# Redesigning a nanobody against ribosomal silencing factor RsfS

The starting design is a nanobody (VHH) modelled with all three of its binding loops, CDR1 to CDR3, against ribosomal silencing factor RsfS from Gammaproteobacteria. Structures and outcomes alike are computed rather than measured, with each effect drawn from a comparison of predicted interfaces.

Target sequence: MQSKTLREFIIDKLDDLKGDAIVAIDVQGKSDITDCMILCTGTSTRHVSALADNLIQESRLAGIRALGTEGQKLSDWVVIDFGEVIVHVMQEESRRVYELEALWSE

Starting binder: EVQLVESGGGLVQPGGSLRLSCAASGFTISKYIMSWVRQAPGKGLEWIGRILLRGNTDYNPSLESLVTISRDNSKNTLYLQMNSLRAEDTATYYCARASPFFGPNGLSGLDYWGQGTTVTVSS

Structure prediction before any mutation:
């Protein structure tokens, strides 16, 4: 799946479960690791877990295999690596504290 | 070119304290998330903690009571203060710079590493 189509699919699935403040950051030319980073805020650890689990399940059903996941057990911050897109689902506090968007402003 | 050079390792007795330094060059340390990682003889890498852009710290829960990470931006230097050291804290200690793709696992996204400094805790 092309990264643009994958990005749209991911955003749709996060939005389906009311993911908040969904942002896609294009990082082509700034990194060899991925083309795009998608950030999403969940309102609780349960909401973060539900967003992440739903995305993983729906992507698998669509024939899209996640290469890895981190943080599902504690669910205050979950990372899902699809290769060309890396998805971060975070509670608001984690998103504010780590300032992922600021790292790419250079 | 990016370089990280650790120093301050050596022999220390159980219960002792030690401060490690990591001198950074080729980049401004306060613009990156920086981590400390260790590797005990014959074991895998263990993340110790990291310092965030605003100076907040995030630690491995099993080590949180024993360590403090700080930095001195005027010296472009990262520090690891270790207290109440035990024999199991014997390891090579590395500082590392996080790439923009860091994650909840503290070992994720570390793109530049120092050579390490060795700490031996022994009576």
């Amino acid at each position: 799946m092309q990264s643009k189509t994958l990005r749209e699919f991911i955003i749709d699935k996060l939005d389906d479960l009311k993911g908040d403040a969904i942002v896609a950051i294009d990082v082509q030319g700034k990194s060899d690791i991925t083309d795009c980073m998608i950030l999403c805020t969940g309102t609780s650890t349960r909401h973060v877990s539900a967003l992440a689990d739903n995305l993983i399940q729906e992507s698998r059903l669509a024939g899209i295999r996640a290469l890895g996941t981190e943080g599902q057990k504690l669910s205050d911050w979950v990372v899902i690596d699809f290769g060309e897109v890396i998805v971060h689902v975070m509670q608001e506090e984690s998103r504010r504290v780590y300032e992922l968007e600021a790292l790419w402003s250079e | 070119e990016v370089q990280l050079v650790e120093s301050g390792g050596g022999l220390v007795q159980p219960g002792g304290s030690l401060r490690l330094s990591c001198a950074a060059s080729g980049f401004t340390i306060s613009k990156y998330i920086m981590s400390w990682v260790r590797q005990a003889p014959g074991k895998g890498l263990e993340w110790i903690g990291r310092i965030l852009l605003r100076g907040n710290t995030d630690y491995n829960p099993s080590l949180e009571s024993l360590v403090t990470i700080s930095r001195d931006n005027s010296k472009n230097t990262l520090y690891l203060q270790m207290n109440s050291l035990r024999a199991e804290d014997t390891a090579t200690y590395y500082c590392a710079r996080a790439s923009p793709f860091f994650g909840p696992n503290g070992l994720s996204g570390l793109d530049y590493w120092g050579q390490g400094t060795t700490v031996t805790v022994s009576s």

Numbering runs sequentially along each chain and follows no antibody scheme. CDR1 and CDR2 lie against a largely helical stretch of the target that includes Val97, Tyr98 and Leu103. CDR3 reaches onto strands bearing the target's Glu70, Trp77 and Ile86. The contact is mostly hydrophobic, supplemented by hydrogen bonds and a salt bridge. Each round makes substitutions in the binder, beginning from the best design so far.

## Round 1: R54E, G103L and N105R

The binder's Arg54, in CDR2, forms a salt bridge with target Glu99. In CDR3, Gly103 grazes target Glu70, Trp77 and Val79, and Asn105 makes a backbone hydrogen bond with that glutamate. With R54E, G103L and N105R, the modelled interface deteriorates, and the set is dropped. The binder cannot be placed reliably, so its new contacts are unknown. Repulsion between Glu54 and target Glu99 is one plausible contributor.

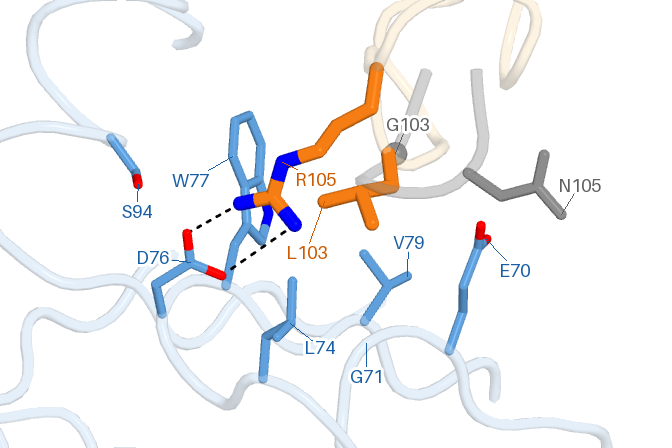
G103L and N105R near target Glu70, Trp77 and Val79, with old side chains in gray, new ones in orange and target residues in blue. Here and below, any dashes link polar atoms that lie close in one sampled model; the discussion ignores those that don't recur across predictions.

## Round 2: Y32H, G103Y and S108D

Tyr32 in CDR1 has no consistent partner, whereas Ser108 in CDR3 hydrogen-bonds to target Glu70, which binder Gly103 also brushes. Combining Y32H, G103Y and S108D is predicted to impair binding. No dependable arrangement emerges, although an aspartate beside a glutamate could trade a hydrogen bond for charge repulsion.

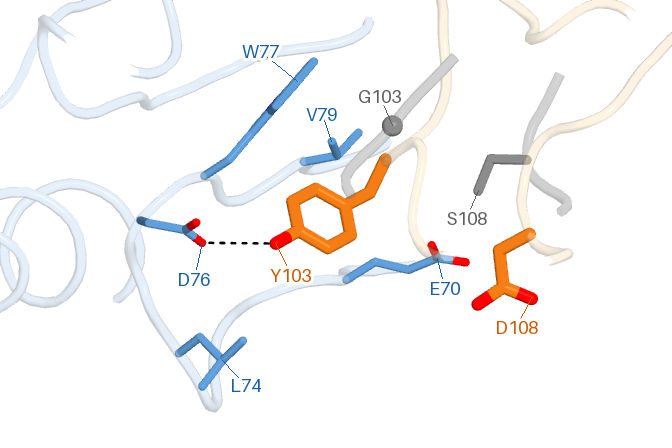
G103Y and S108D beside target Glu70, Asp76, Trp77 and Val79.

## Round 3: I33V, F102L and G103E

I33V shortens a CDR1 residue resting on target Leu103, and F102L removes a CDR3 ring lodged among target Trp77, Tyr98, Leu100 and Leu103. G103E adds an acid near target Glu70. The modelled interface worsens, leaving the binder's position uncertain. Reduced hydrophobic contact and neighbouring negative charges could both be responsible.

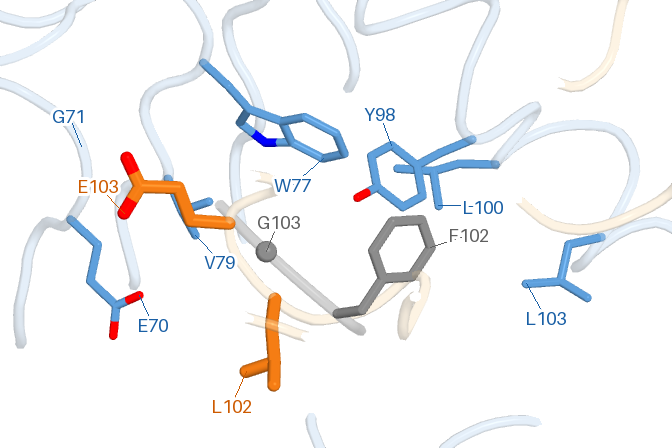
F102L and G103E with target Glu70, Trp77, Tyr98, Leu100 and Leu103.

## Round 4: N56F, P100Y and F102G

Asn56 in CDR2 skims target Val97, Pro100 in CDR3 leans on target Trp104, and binder Phe102 sits between the target's Trp77 and its helical stretch. N56F, P100Y and F102G together weaken predicted binding. No clear binding mode remains. Losing the phenylalanine ring may leave hydrophobic surface uncovered, but its effect cannot be separated from that of the added aromatics.

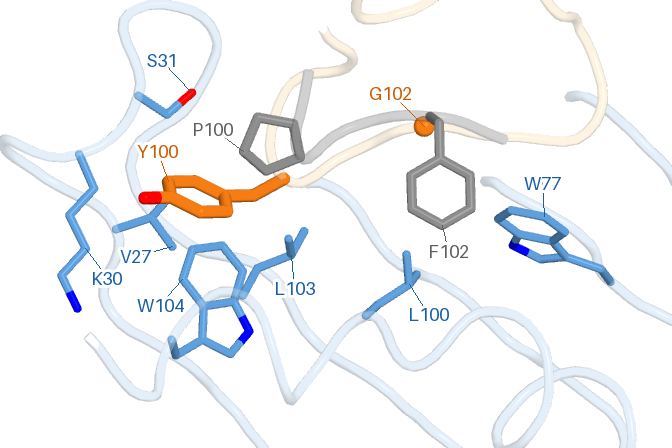
P100Y and F102G among target Trp77, Leu100, Leu103 and Trp104.

## Round 5: S108P

S108P alone replaces the serine that hydrogen-bonds to target Glu70. The modelled interface deteriorates, and its geometry becomes doubtful. Proline has neither a hydroxyl nor a backbone NH to donate, and it restricts the backbone, so it may cost both the bond and the shape of the loop.

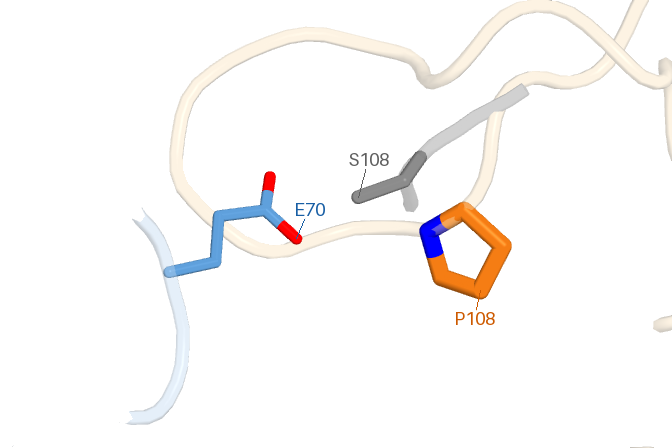
S108P near target Glu70, with the variant laid onto the earlier design's pose.

## Round 6: I33L, L52W and G103E

The binder's Ile33 touches target Leu103, its Leu52 in CDR2 lies against target Val97 and Tyr98, and its Gly103 borders the strands. I33L, L52W and G103E are expected to impair binding. The contacts cannot be read with confidence. Tryptophan may fit poorly in leucine's place, though either accompanying substitution could also matter.

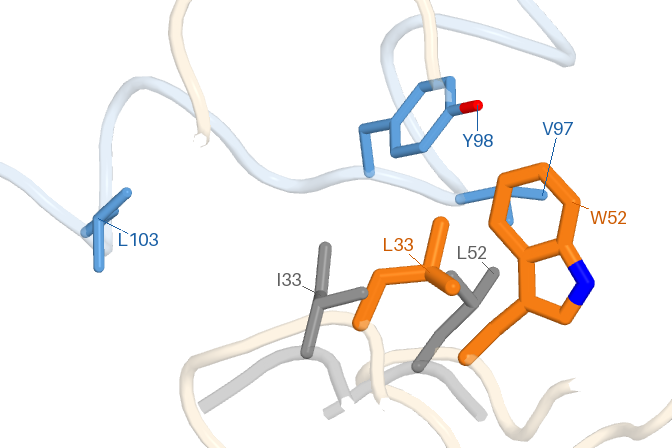
L52W and I33L against target Val97, Tyr98 and Leu103.

## Round 7: L52Y

L52Y changes only the leucine facing target Val97 and Tyr98. Predicted binding suffers, and the nanobody has no well-defined placement. A flat, hydroxyl-bearing ring may match this patch less well than a compact, branched hydrocarbon.

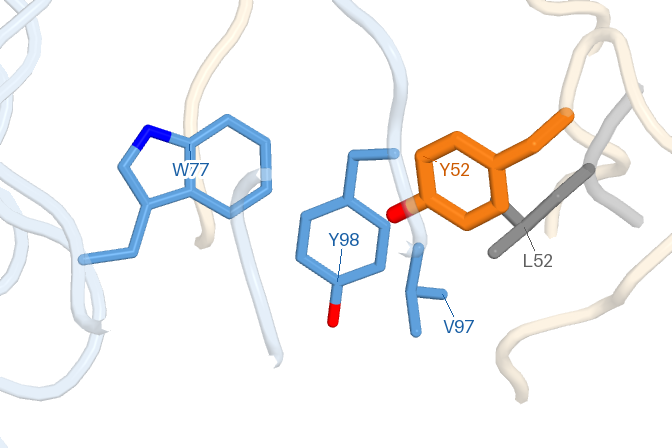
L52Y with target Trp77, Val97 and Tyr98.

## Round 8: G103A

G103A adds a methyl group where the binder lightly meets target Glu70, Trp77 and Val79. The result is a poorer modelled interface with no trustworthy geometry. Glycine permits backbone angles that other residues disfavor, and this version of CDR3 may rely on that freedom.

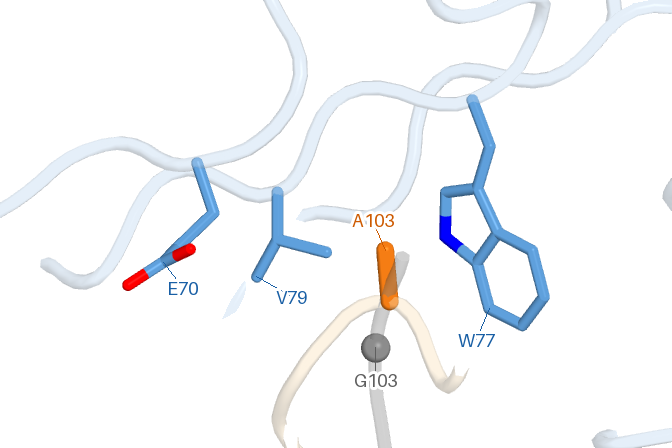
G103A facing target Glu70, Trp77 and Val79.

## Round 9: G103S

G103S gives the same glycine, at the edge of target Glu70, Trp77 and Val79, a small polar side chain. This is predicted to impair binding, and the complex is too uncertain to show any new hydrogen bond. Since alanine and serine fare alike, losing glycine in this loop context seems a likelier cause than polarity.

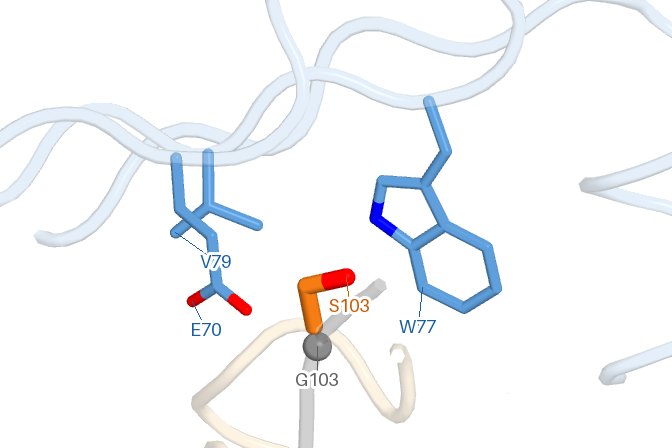
G103S next to target Glu70, Trp77 and Val79.

## Round 10: P100L

P100L exchanges the proline resting on target Trp104 for a longer, more flexible hydrophobic residue. The modelled interface is essentially unchanged in quality, so the substitution is not kept. The leucine retains Trp104 and reaches target Ser31, while binder Pro104 gains contact with target Gly71. The position appears to tolerate an aliphatic side chain, but extra contacts do not guarantee a gain.

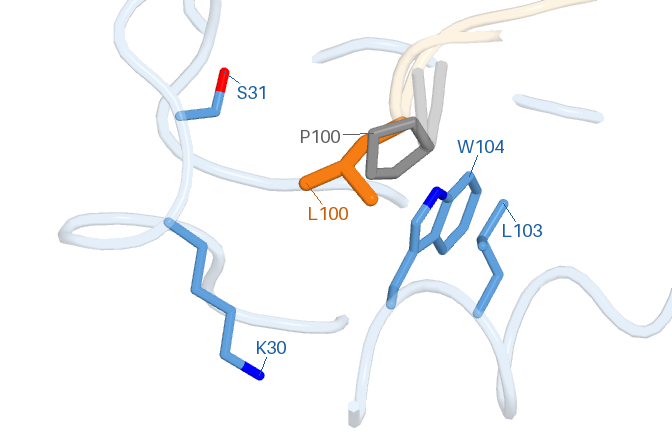
P100L near target Lys30, Ser31, Leu103 and Trp104.

## Round 11: L52Q

L52Q puts a polar residue of similar size in place of the leucine on target Val97 and Tyr98. The modelled interface deteriorates, without a reliable structure to inspect. An amide is costly to bury unpaired. Taken with L52Y, this suggests that the site prefers both leucine's shape and its nonpolar character.

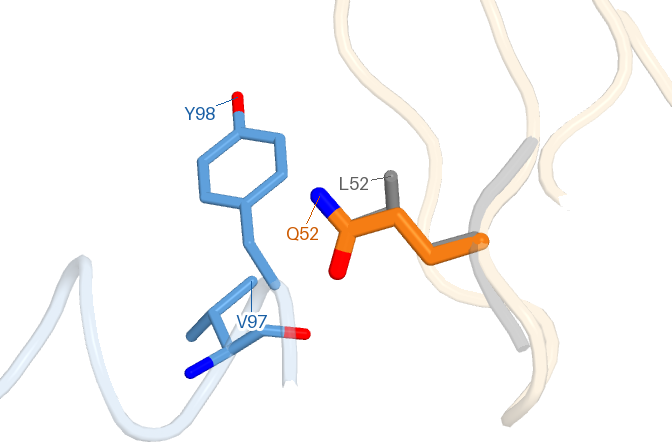
L52Q, superimposed on the earlier design's pose, beside target Val97 and Tyr98.

## Round 12: P104D

Pro104 in CDR3 sits against target Glu70 and Trp77. Replacing it with aspartate, P104D, lowers expected binding and leaves the docking unresolved. Proline rings often stack well on tryptophan, whereas aspartate would give up that surface, loosen the loop and bring a negative charge toward the glutamate.

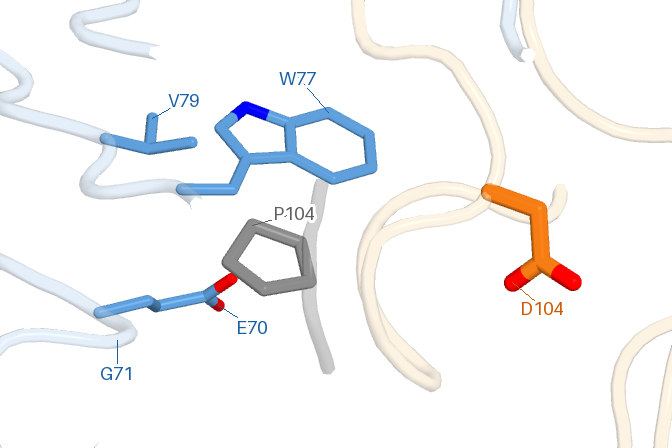
P104D, overlaid on the earlier design's pose, with target Glu70, Gly71, Trp77 and Val79.

## Round 13: L52Y, N56Y and D58R

In CDR2, Leu52 covers target Val97 and Tyr98, Asn56 just reaches the valine, and Asp58 hydrogen-bonds to the tyrosine. With L52Y, N56Y and D58R, the modelled interface worsens and no convincing orientation is found. L52Y was unfavorable alone and may be enough to explain this. The starting design remains the best design so far.

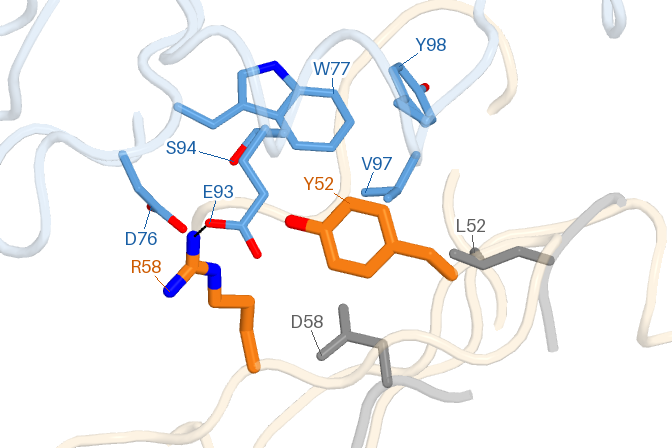
L52Y and D58R near target Asp76, Trp77, Val97 and Tyr98.

## Round 14: S99G

S99G removes the side chain of a CDR3 serine that makes only glancing contact with target Ile33. The substitution is predicted to improve binding and is carried forward in the best design so far. Gly99 merely brushes target Trp104, so its own contacts do not explain the gain. Added backbone freedom may help the neighbouring residues settle against the target.

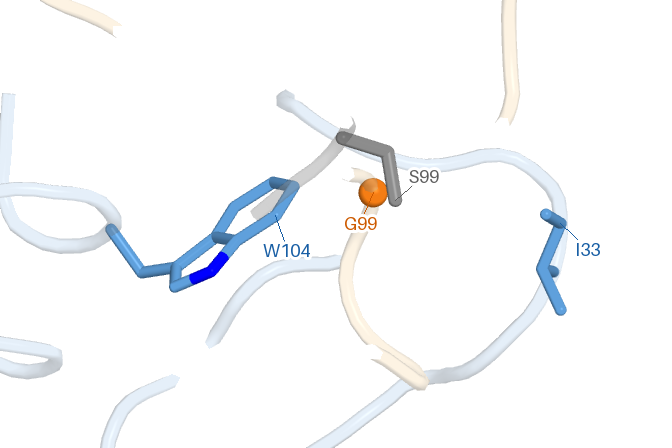
S99G with target Ile33 and Trp104.

## Round 15: R54K, A98D and S108T

The binder's Arg54 pairs with target Glu99, its Ala98 in CDR3 grazes target Trp104, and its Ser108 bonds to target Glu70. After R54K, A98D and S108T, the modelled interface deteriorates sharply, and the set is discarded. No contacts can be assigned securely. Aspartate may be poorly accommodated near the tryptophan, and even the two conservative substitutions could disturb the geometry of polar bonds.

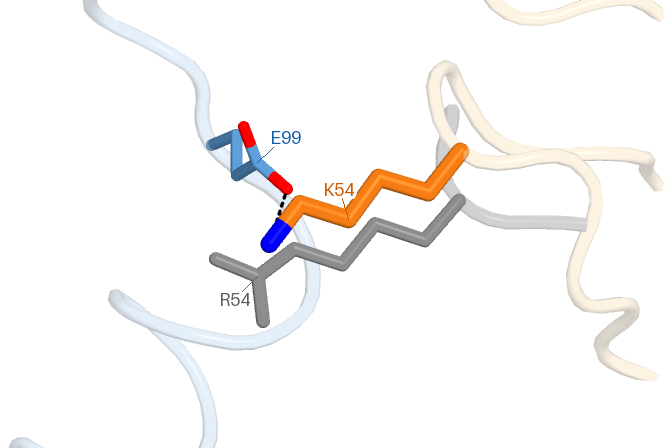
R54K opposite target Glu99.

## Round 16: K31D, L53V and G99P

Lys31 in CDR1 skims target Leu103, Leu53 in CDR2 now contacts target Glu99, Ala102 and Leu103, and binder Gly99 lies by target Trp104. K31D, L53V and G99P are predicted to impair binding severely, so the design with S99G alone stands. With no credible placement, the causes remain conjecture: proline may stiffen CDR3, valine may fall short of the helix, and aspartate reverses a charge near an acidic stretch of the target.

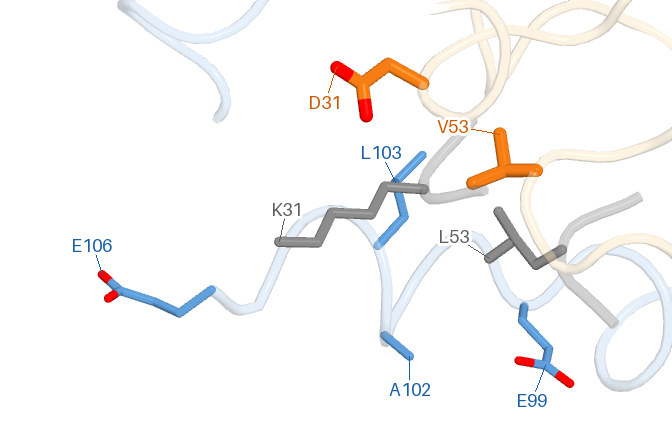
L53V and K31D beside target Glu99, Ala102, Leu103 and Glu106.

## Round 17: D58Y, P100I and G103I

The binder's Asp58 hydrogen-bonds to target Tyr98. Its Pro100 now rests on target Ser31, Ile33, Thr34 and Trp104, while its Gly103 lightly touches target Trp77 and Val79. With D58Y, P100I and G103I, the modelled interface improves greatly, and all three are kept.

Tyr58 gives up the hydrogen bond and lies against target Val97. Ile100 nestles among target Val27, Met37, Ile86 and Trp104 and makes a backbone hydrogen bond with target His88. Ile103 covers target Glu70, Trp77 and Val79. Elsewhere, binder Ile33 and Pro104 gain contact with target Tyr98, while binder Phe102 leaves target Trp77 and binder Asn105 leaves target Glu70.

These shifts suggest that CDR3 settles differently and buries more hydrophobic surface. That could explain why position 103 now accepts isoleucine, although alanine and serine were unfavorable in the starting loop. None of the three substitutions is tested alone, so the credit belongs to the combination, made in the presence of Gly99.

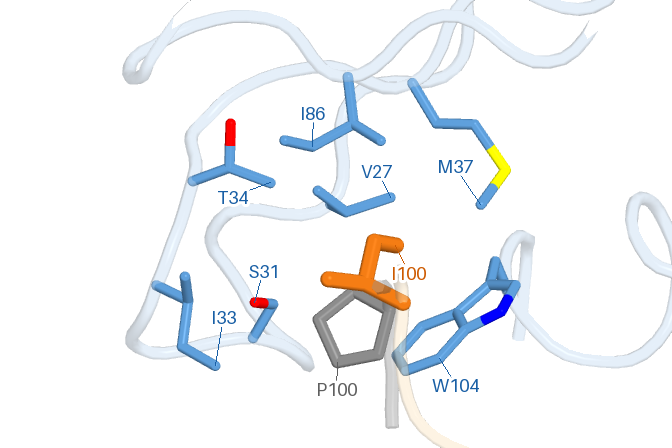
P100I among target Val27, Ser31, Ile33, Thr34, Met37, Ile86 and Trp104.

## The resulting design: D58Y, S99G, P100I and G103I

The best design overall comes from round 17 and carries these four substitutions. It is predicted to bind far better than the starting design, although its modelled interface is only moderately certain.

Final binder: EVQLVESGGGLVQPGGSLRLSCAASGFTISKYIMSWVRQAPGKGLEWIGRILLRGNTYYNPSLESLVTISRDNSKNTLYLQMNSLRAEDTATYYCARAGIFFIPNGLSGLDYWGQGTTVTVSS

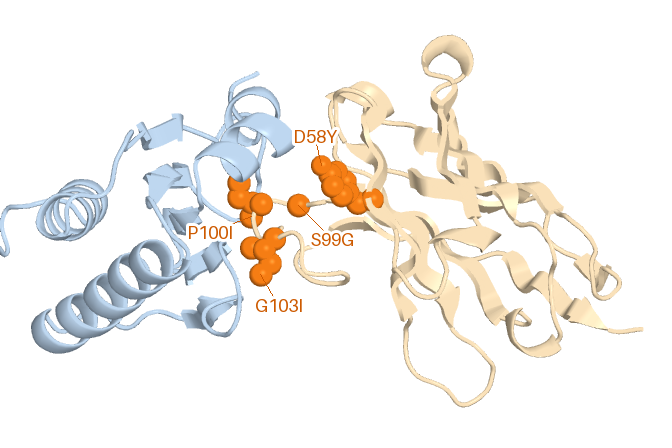
The whole final complex, with the target in pale blue, the binder in pale orange and side chains that differ from the start as orange spheres.

## What this target wants from a binder

The predictions favor a hydrophobic CDR3 spread across the target's strands. Binder Ile100 occupies the patch around target Met37, Ile86 and Trp104, and binder Ile103 covers target Trp77 and Val79, with a flexible glycine preceding them at position 99. Rings complete this surface: binder Phe101 meets target Ile33, Asp81 and Ile86, while binder Phe102 and Pro104 meet target Tyr98.

Along the target's helical stretch, the favored binder presents aliphatic Ile33, Leu52 and Leu53, flanked by aromatic Tyr32 and Tyr58. It also keeps polar links from Arg50 to target Tyr98, from Arg54 to target Glu99, and from Ser108 to target Glu70.

The predictions disfavor aromatic or polar replacements for binder Leu52, proline at 108, aspartate at 104, and alanine or serine at 103 in the otherwise unchanged loop. More tentatively, since the evidence comes from combined substitutions, they argue against shrinking binder Phe102 or placing other acids opposite target Glu70 and Glu99.